# Nanobody variants against an S4-like RNA-binding protein

Target, an S4-like RNA-binding protein from Mycoplasmatota: MNNEIFLKDEYITIGQLLKKIGLIDTGGQAKAYLISTKILINDKKPKGRSAKVKIGDIVWVNNKVFVIKKLENQYEK

Starting nanobody (VHH): QLQLVESGGGLVQAGGSMRLSCAASRNIENYVVGWHRQAPGKQRELVAKIVLSNTTYADSVKGRFTISRDNTKNTVYLQMNSLKVEDTAVYYCAAWHGLEKPPYWGQGTQVTVSS

A model of the two together, with the target as the first chain:
């Protein structure tokens, strides 16, 4: 399983990340998910769904780890 | 529960190279694994860490040290090149899952760099 998450921008919110990786279906589900699930961004609990996740961050969702990477230009090698 | 055993330390001349190994007693693929070092009279410091394919280095070792992982052997390596006397320390392997505290630690391996 590949737990590497590629972003086009410098950051994404934790709510958007959870939706992006398929753990929730809508942004409205993020609050309940954050309450019911052990989540850390690096070593801090997010305060809410708007907490920023940046390139280089490590995100824990229960026992799973995700690393956040920059999406490189596909047309420039 | 999880045991970590460091090996590969010893005496090396400045400018030389050495590879440290950290063998884990079980799969650590989803753990953050780091090398720390403690020089005499100093606090233990992070040198390098790896999680999945993501690596991070202390500024003092960038370009000289490389952390890598072989998940089929449950082993993490630290390749140390262009060694300096200042790199002399006991090197510790640590592995942690972010929701578990404190991390698991090995007993350490001595690295001594002579001029």
């Amino acid at each position: 399983m590949n737990n590497e998450i590629f972003l086009k921008d410098e950051y994404i919110t934790i709510g958007q990340l959870l939706k992006k990786i398929g753990l929730i279906d809508t942004g409205g589900q993020a609050k309940a998910y954050l309450i019911s699930t052990k989540i850390l961004i690096n070593d801090k609990k997010p305060k809410g769904r708007s907490a920023k996740v940046k390139i280089g961050d490590i995100v824990w969702v229960n026992n799973k780890v995700f690393v956040i990477k920059k999406l490189e230009n596909q047309y420039e090698k | 529960q999880l045991q970590l055993v460091e090996s590969g330390g010893g005496l090396v001349q400045a400018g030389g190279s050495m590879r440290l190994s950290c063998a884990a007693s079980r799969n650590i693929e989803n753990y953050v694994v780091g090398w720390h070092r403690q020089a005499p009279g100093k606090q233990r410091e992070l040198v390098a860490k790896i999680v999945l394919s993501n690596t991070t280095y202390a500024d003092s070792v960038k370009g000289r040290f490389t952390i890598s992982r072989d998940n089929t052997k449950n082993t993490v390596y630290l390749q140390m090149n262009s060694l300096k006397v200042e790199d002399t320390a006991v090197y510790y392997c640590a592995a942690w899952h972010g929701l578990e505290k404190p991390p698991y630690w090995g007993q350490g391996t001595q690295v001594t760099v002579s001029s």

The site lay mainly on the target's strands, which carried hydrophobic I39, L40, I58, W60, V65 and V67 alongside charged E4, K64 and K69. Target loops added N3, K38, N62 and N63.

All structures and outcomes here came from a structure prediction model, and none was tested experimentally. Each variant was built on the best design so far and compared with it. The starting nanobody could not be placed reliably on the target.

## G98->R

G98->R, in the binder's CDR3, was predicted to weaken binding. It exchanged flexible glycine for a long, positively charged residue. Neither design had a dependable pose, so contacts could not explain the loss.

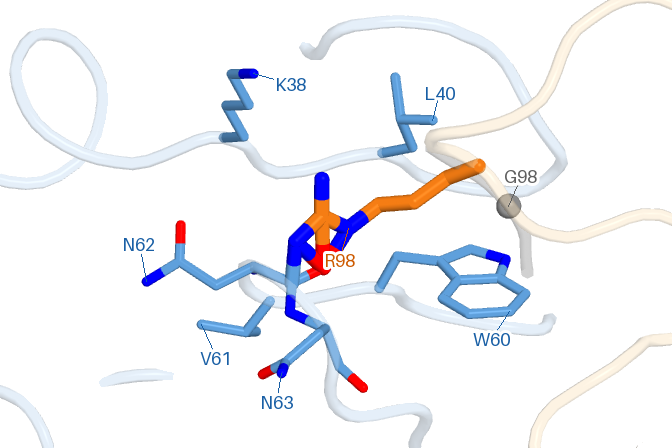
G98->R near target L40, W60 and N62, with the old side chain in gray, the new one in orange and target residues in blue. These views use one predicted model apiece and draw its polar contacts as dashes; the description keeps to bonds found in a majority of the models.

## H97->D

The neighbouring CDR3 mutation H97->D scored below the starting design. A short, negatively charged side chain replaced the imidazole ring, and the binder's placement remained uncertain.

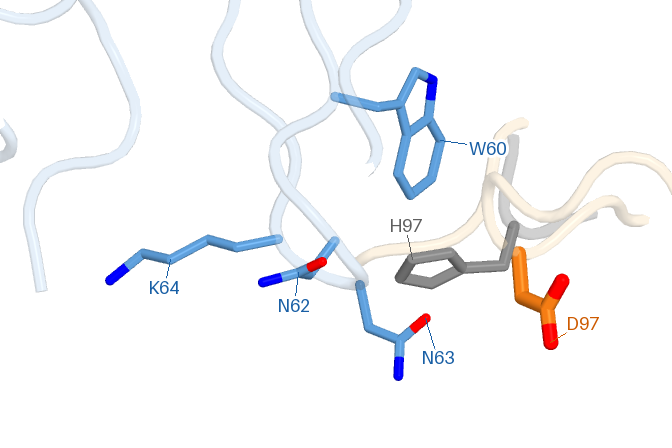
H97->D with target W60, N62, N63 and K64.

## H97->W

H97->W was predicted to impair binding. Tryptophan kept an aromatic ring system but added bulk. Aromatic character alone therefore seemed insufficient here, although there was no reliable complex to show why.

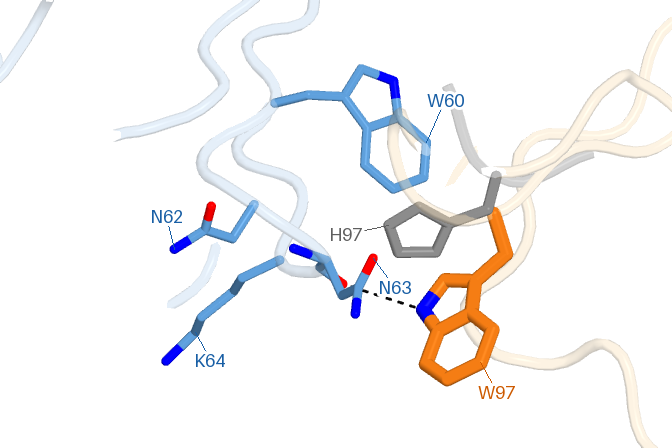
H97->W with target W60, N62, N63 and K64.

## L99->K

With L99->K in CDR3, the variant scored below the start. Lysine put a flexible, positively charged chain where a hydrophobic one had been. The pose was too uncertain to tie this result to any target residue.

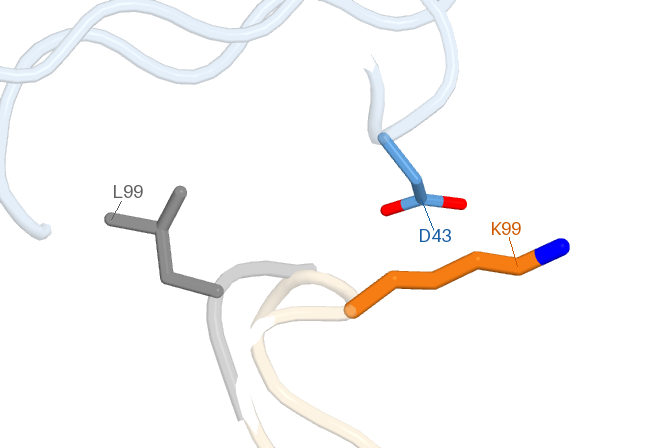
L99->K near target D43, with the old binder superposed on the new pose.

## N54->G

In CDR2, N54->G was predicted to weaken binding. The mutation removed an amide capable of hydrogen bonding and allowed more backbone freedom. Either could have mattered, but the binding mode was unresolved.

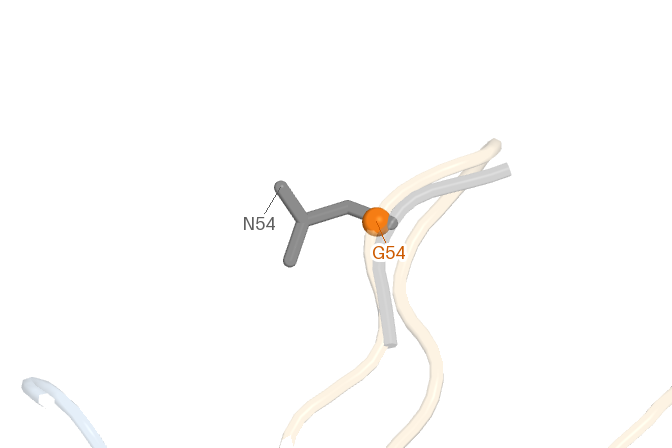
N54->G, with the old binder superposed on the new pose and no target residue near enough to draw.

## L52->G

L52->G, also in CDR2, left predicted binding about the same. Removing the side chain did not settle the pose, and its low cost suggested that leucine had contributed little overall. The starting design was retained.

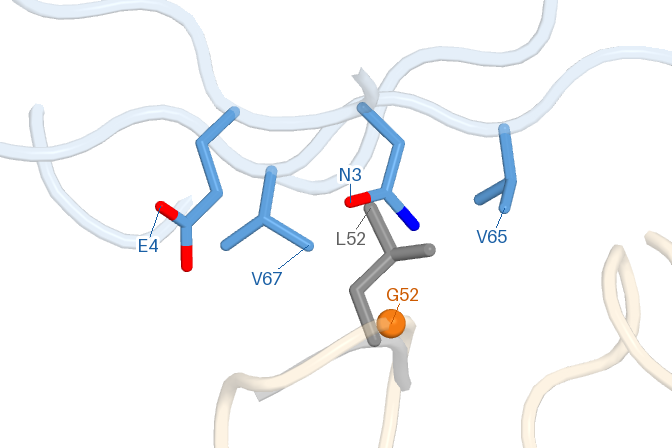
L52->G with target N3, E4, V65 and V67.

## L99->D

The CDR3 variant L99->D scored roughly level with the start and was not kept. A negative charge was tolerated where a positive one had not been, though no trustworthy contacts accounted for the difference.

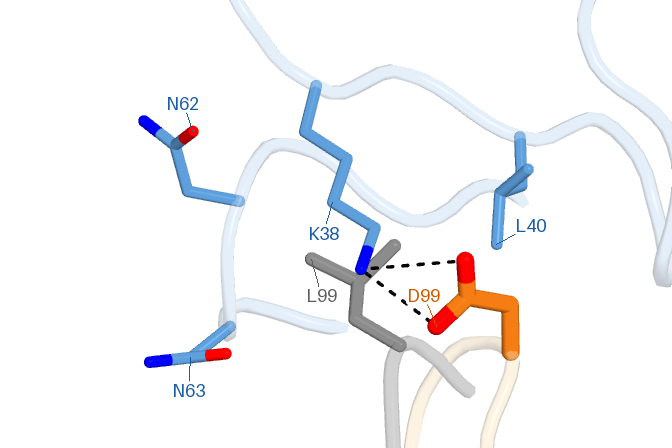
L99->D with target K38, L40, N62 and N63.

## N54->P

N54->P was predicted to impair binding, and the placement stayed doubtful. Proline restricts the backbone whereas glycine frees it, so their shared outcome hinted that the asparagine itself was useful in CDR2.

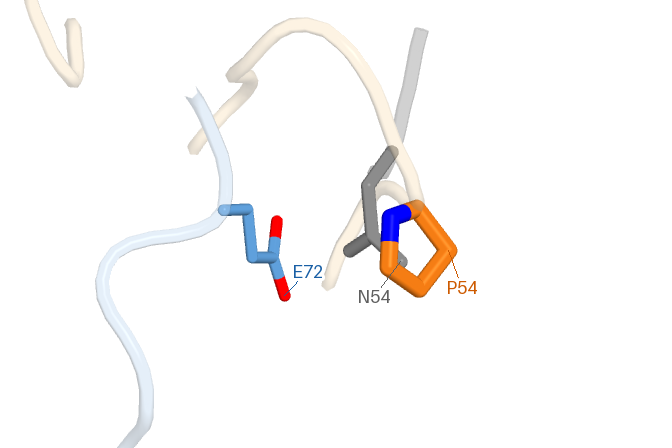
N54->P near target E72, with the old binder superposed on the new pose.

## L99->V

L99->V made no appreciable difference to predicted binding. The smaller hydrophobic side chain did not produce a well-defined complex, and the start remained the best design so far.

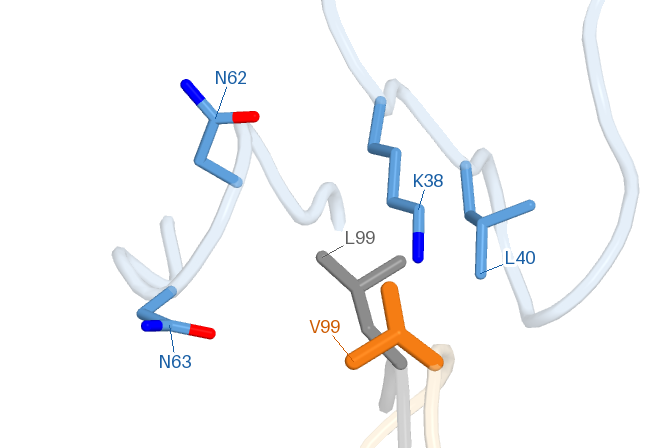
L99->V with target K38, L40, N62 and N63.

## L52->N

The L52->N variant scored below the start. Asparagine resembles leucine in shape but is polar, so polarity may have been unwelcome at this CDR2 position. No reliable pose was available to check that reading.

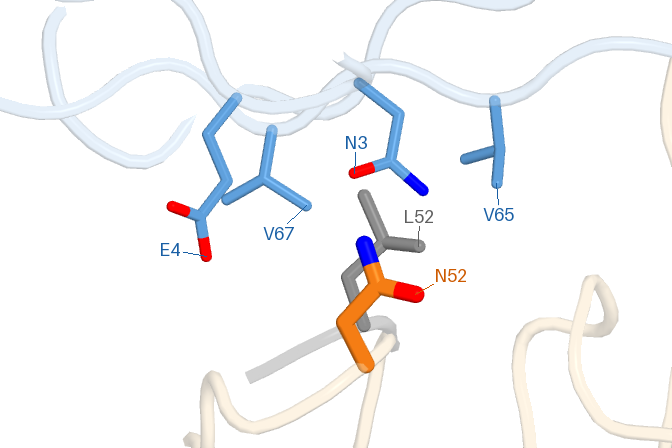
L52->N with target N3, E4, V65 and V67.

## L52->V

L52->V was predicted to strengthen binding and was carried forward. The binder now adopted a confident pose, with its V52 resting against target N3, E4 and V67. A compact, beta-branched hydrophobic residue plausibly fitted beside the target's strand, where leucine may have been too long, glycine offered no side chain and asparagine was too polar.

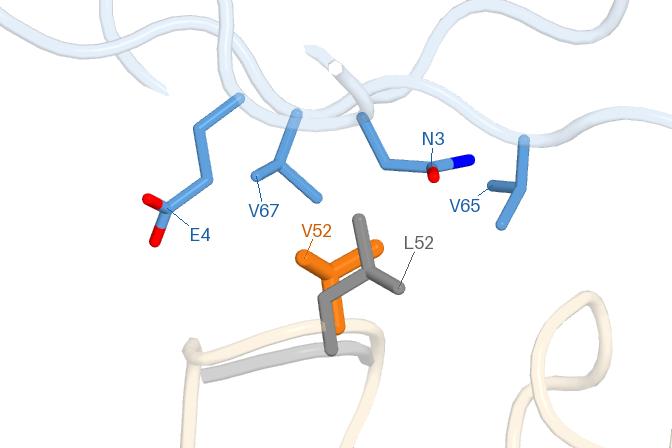
L52->V with target N3, E4, V65 and V67.

## H97->I

Added to the V52 design, H97->I was predicted to weaken binding. Binder H97 had lain against target W60 and N63 and hydrogen-bonded to the backbone of N62 and N63. Isoleucine preserved the packing, but its side chain could not form those bonds. Binder L99 also lost contact with target K38 and N62, suggesting that histidine had helped position the adjoining part of CDR3.

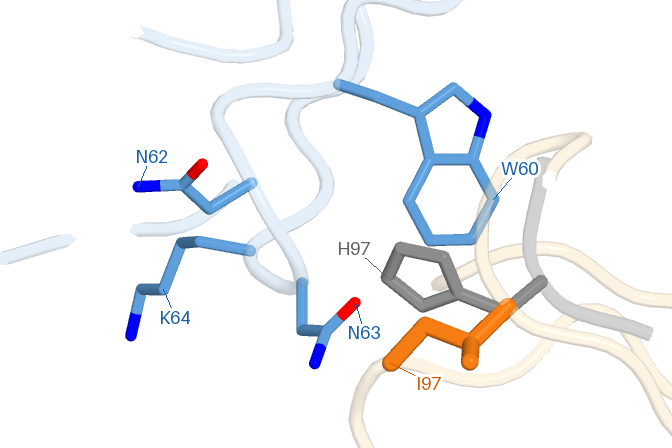
H97->I with target W60, N62, N63 and K64.

## H97->A

H97->A scored far below the best design so far. A methyl group could neither reproduce histidine's hydrogen bonds nor offer much surface to target W60 and N63, and the pose became uncertain again. Losing both roles probably explained the size of the drop.

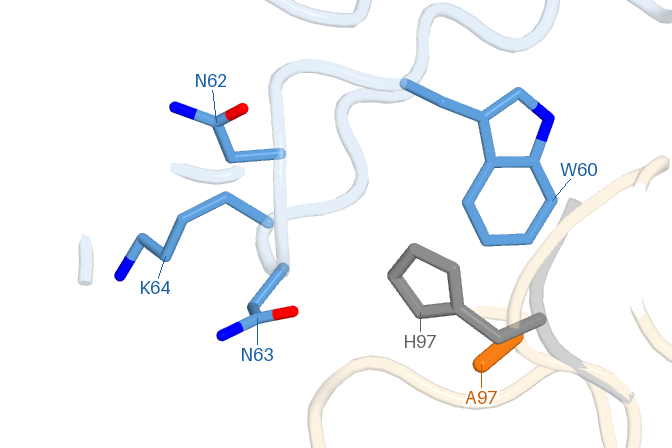
H97->A with target W60, N62, N63 and K64, the variant superposed on the earlier design's pose.

## H97->V

H97->V was predicted to impair binding, and the V52 design stayed in place. Valine lacked histidine's polar ring and, unlike the longer isoleucine, did not sustain a reliable pose. Hydrophobic bulk appeared to be only a partial substitute for histidine.

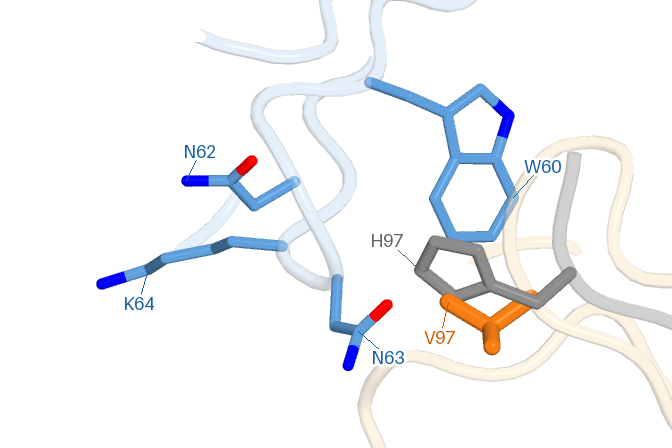
H97->V with target W60, N62, N63 and K64.

## N30->E

In CDR1, N30->E scored below the best design so far. Binder N30 had hydrogen-bonded to target N3 and the V65 backbone while contacting N63, K64 and V65. Glutamate kept the backbone bond and the K64 contact, and added a salt bridge to K64. However, it gave up the N3 bond and the packing against N63 and V65. The charge pair apparently did not make up for the shorter amide's broader fit.

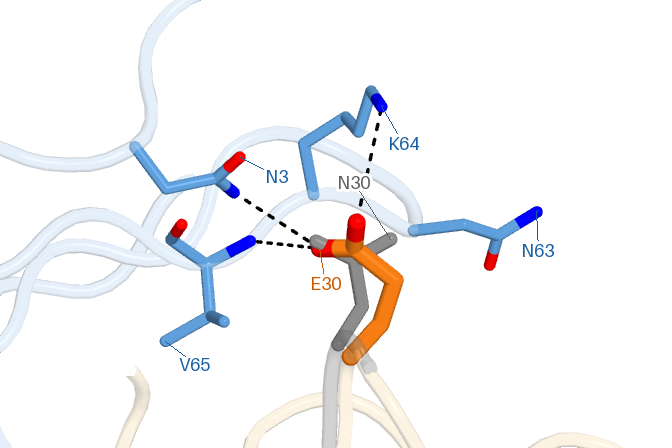
N30->E with target N3, N63, K64 and V65.

## G98->P

G98->P was predicted to improve binding and joined V52 in the best design so far. Glycine had only grazed target L40 and W60, whereas the proline ring packed against both. Proline may also have stiffened CDR3, and it supplied nonpolar surface without arginine's length or charge. The gain came despite lost contacts between binder V51 and target V67, and between binder L99 and target L40.

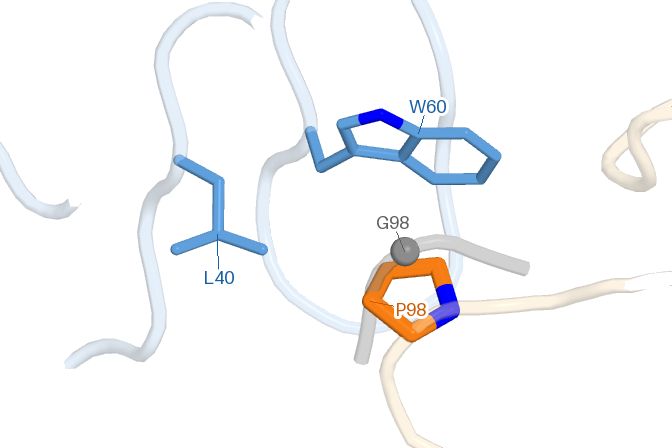
G98->P with target L40 and W60.

## L99->F

On the design carrying V52 and P98, L99->F was predicted to strengthen binding greatly, and it was kept. Leucine had touched target K38 and N62. Phenylalanine retained these and also reached I39 and L40. Its broad, flat ring probably spanned the gap from the loops to the hydrophobic strand. Lysine, aspartate and valine offered no such surface, although they had been tested only in the poorly placed starting design.

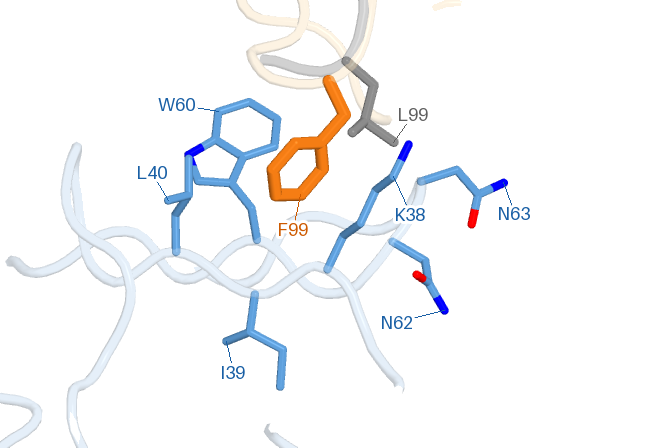
L99->F with target K38, I39, L40 and N62.

## P98->G

The reversion P98->G, made with F99 present, scored far below the best design so far. Close packing against target L40 and W60 dwindled to a glancing touch. Binder N30 also lost its contact with target N63, and binder F99 with target N62, while binder V51 regained target V67. Phenylalanine had thus not made proline redundant, perhaps because proline held the loop in a shape that supported other contacts.

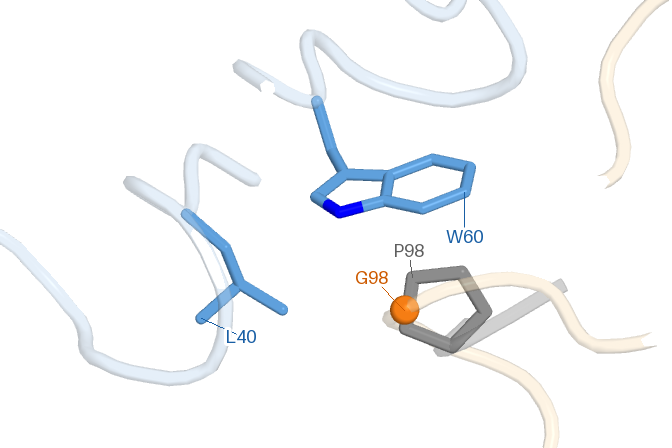
P98->G with target L40 and W60.

## L52->V/G98->P/L99->F

The best design overall carried L52->V/G98->P/L99->F. It scored far above the start and had a confidently predicted interface.

Final sequence: QLQLVESGGGLVQAGGSMRLSCAASRNIENYVVGWHRQAPGKQRELVAKIVVSNTTYADSVKGRFTISRDNTKNTVYLQMNSLKVEDTAVYYCAAWHPFEKPPYWGQGTQVTVSS

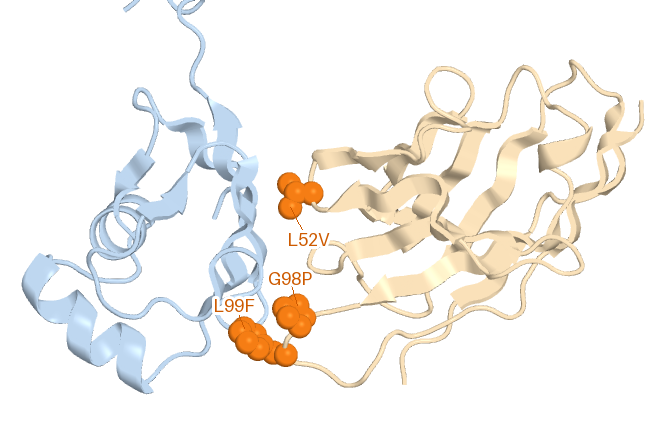
The whole final complex, with the target in pale blue, the binder in pale orange and the side chains from L52->V/G98->P/L99->F as orange spheres.

## What the target wanted from a binder

In CDR3, the predictions favored a run of ring-shaped residues around target L40 and W60. Binder H97 combined packing against W60 with a hydrogen bond to the target's N63 backbone. Position 98 was best served by rigid, nonpolar proline, and position 99 by an aromatic ring covering target K38, I39, L40 and N62.

In CDR2, they favored a small, branched hydrophobic residue at 52, against target N3 and V67 in the final model. They also favored asparagine at 54, which touched target V67 and hydrogen-bonded to K69. In CDR1, the neutral amide of N30 linked target N3 to the V65 backbone. Other binder positions contributed contacts but were never varied: V32 met target W60, V51 met target I58 and V65, and S53 hydrogen-bonded to target E4 and K69.

The predictions argued against glutamate at 30, asparagine at 52, glycine or proline at 54, arginine or glycine at 98, lysine at 99, and every replacement tried for H97. Overall, they favored snug nonpolar packing on the target's strands with the surrounding hydrogen-bonding residues left in place, and none of the added charges improved predicted binding.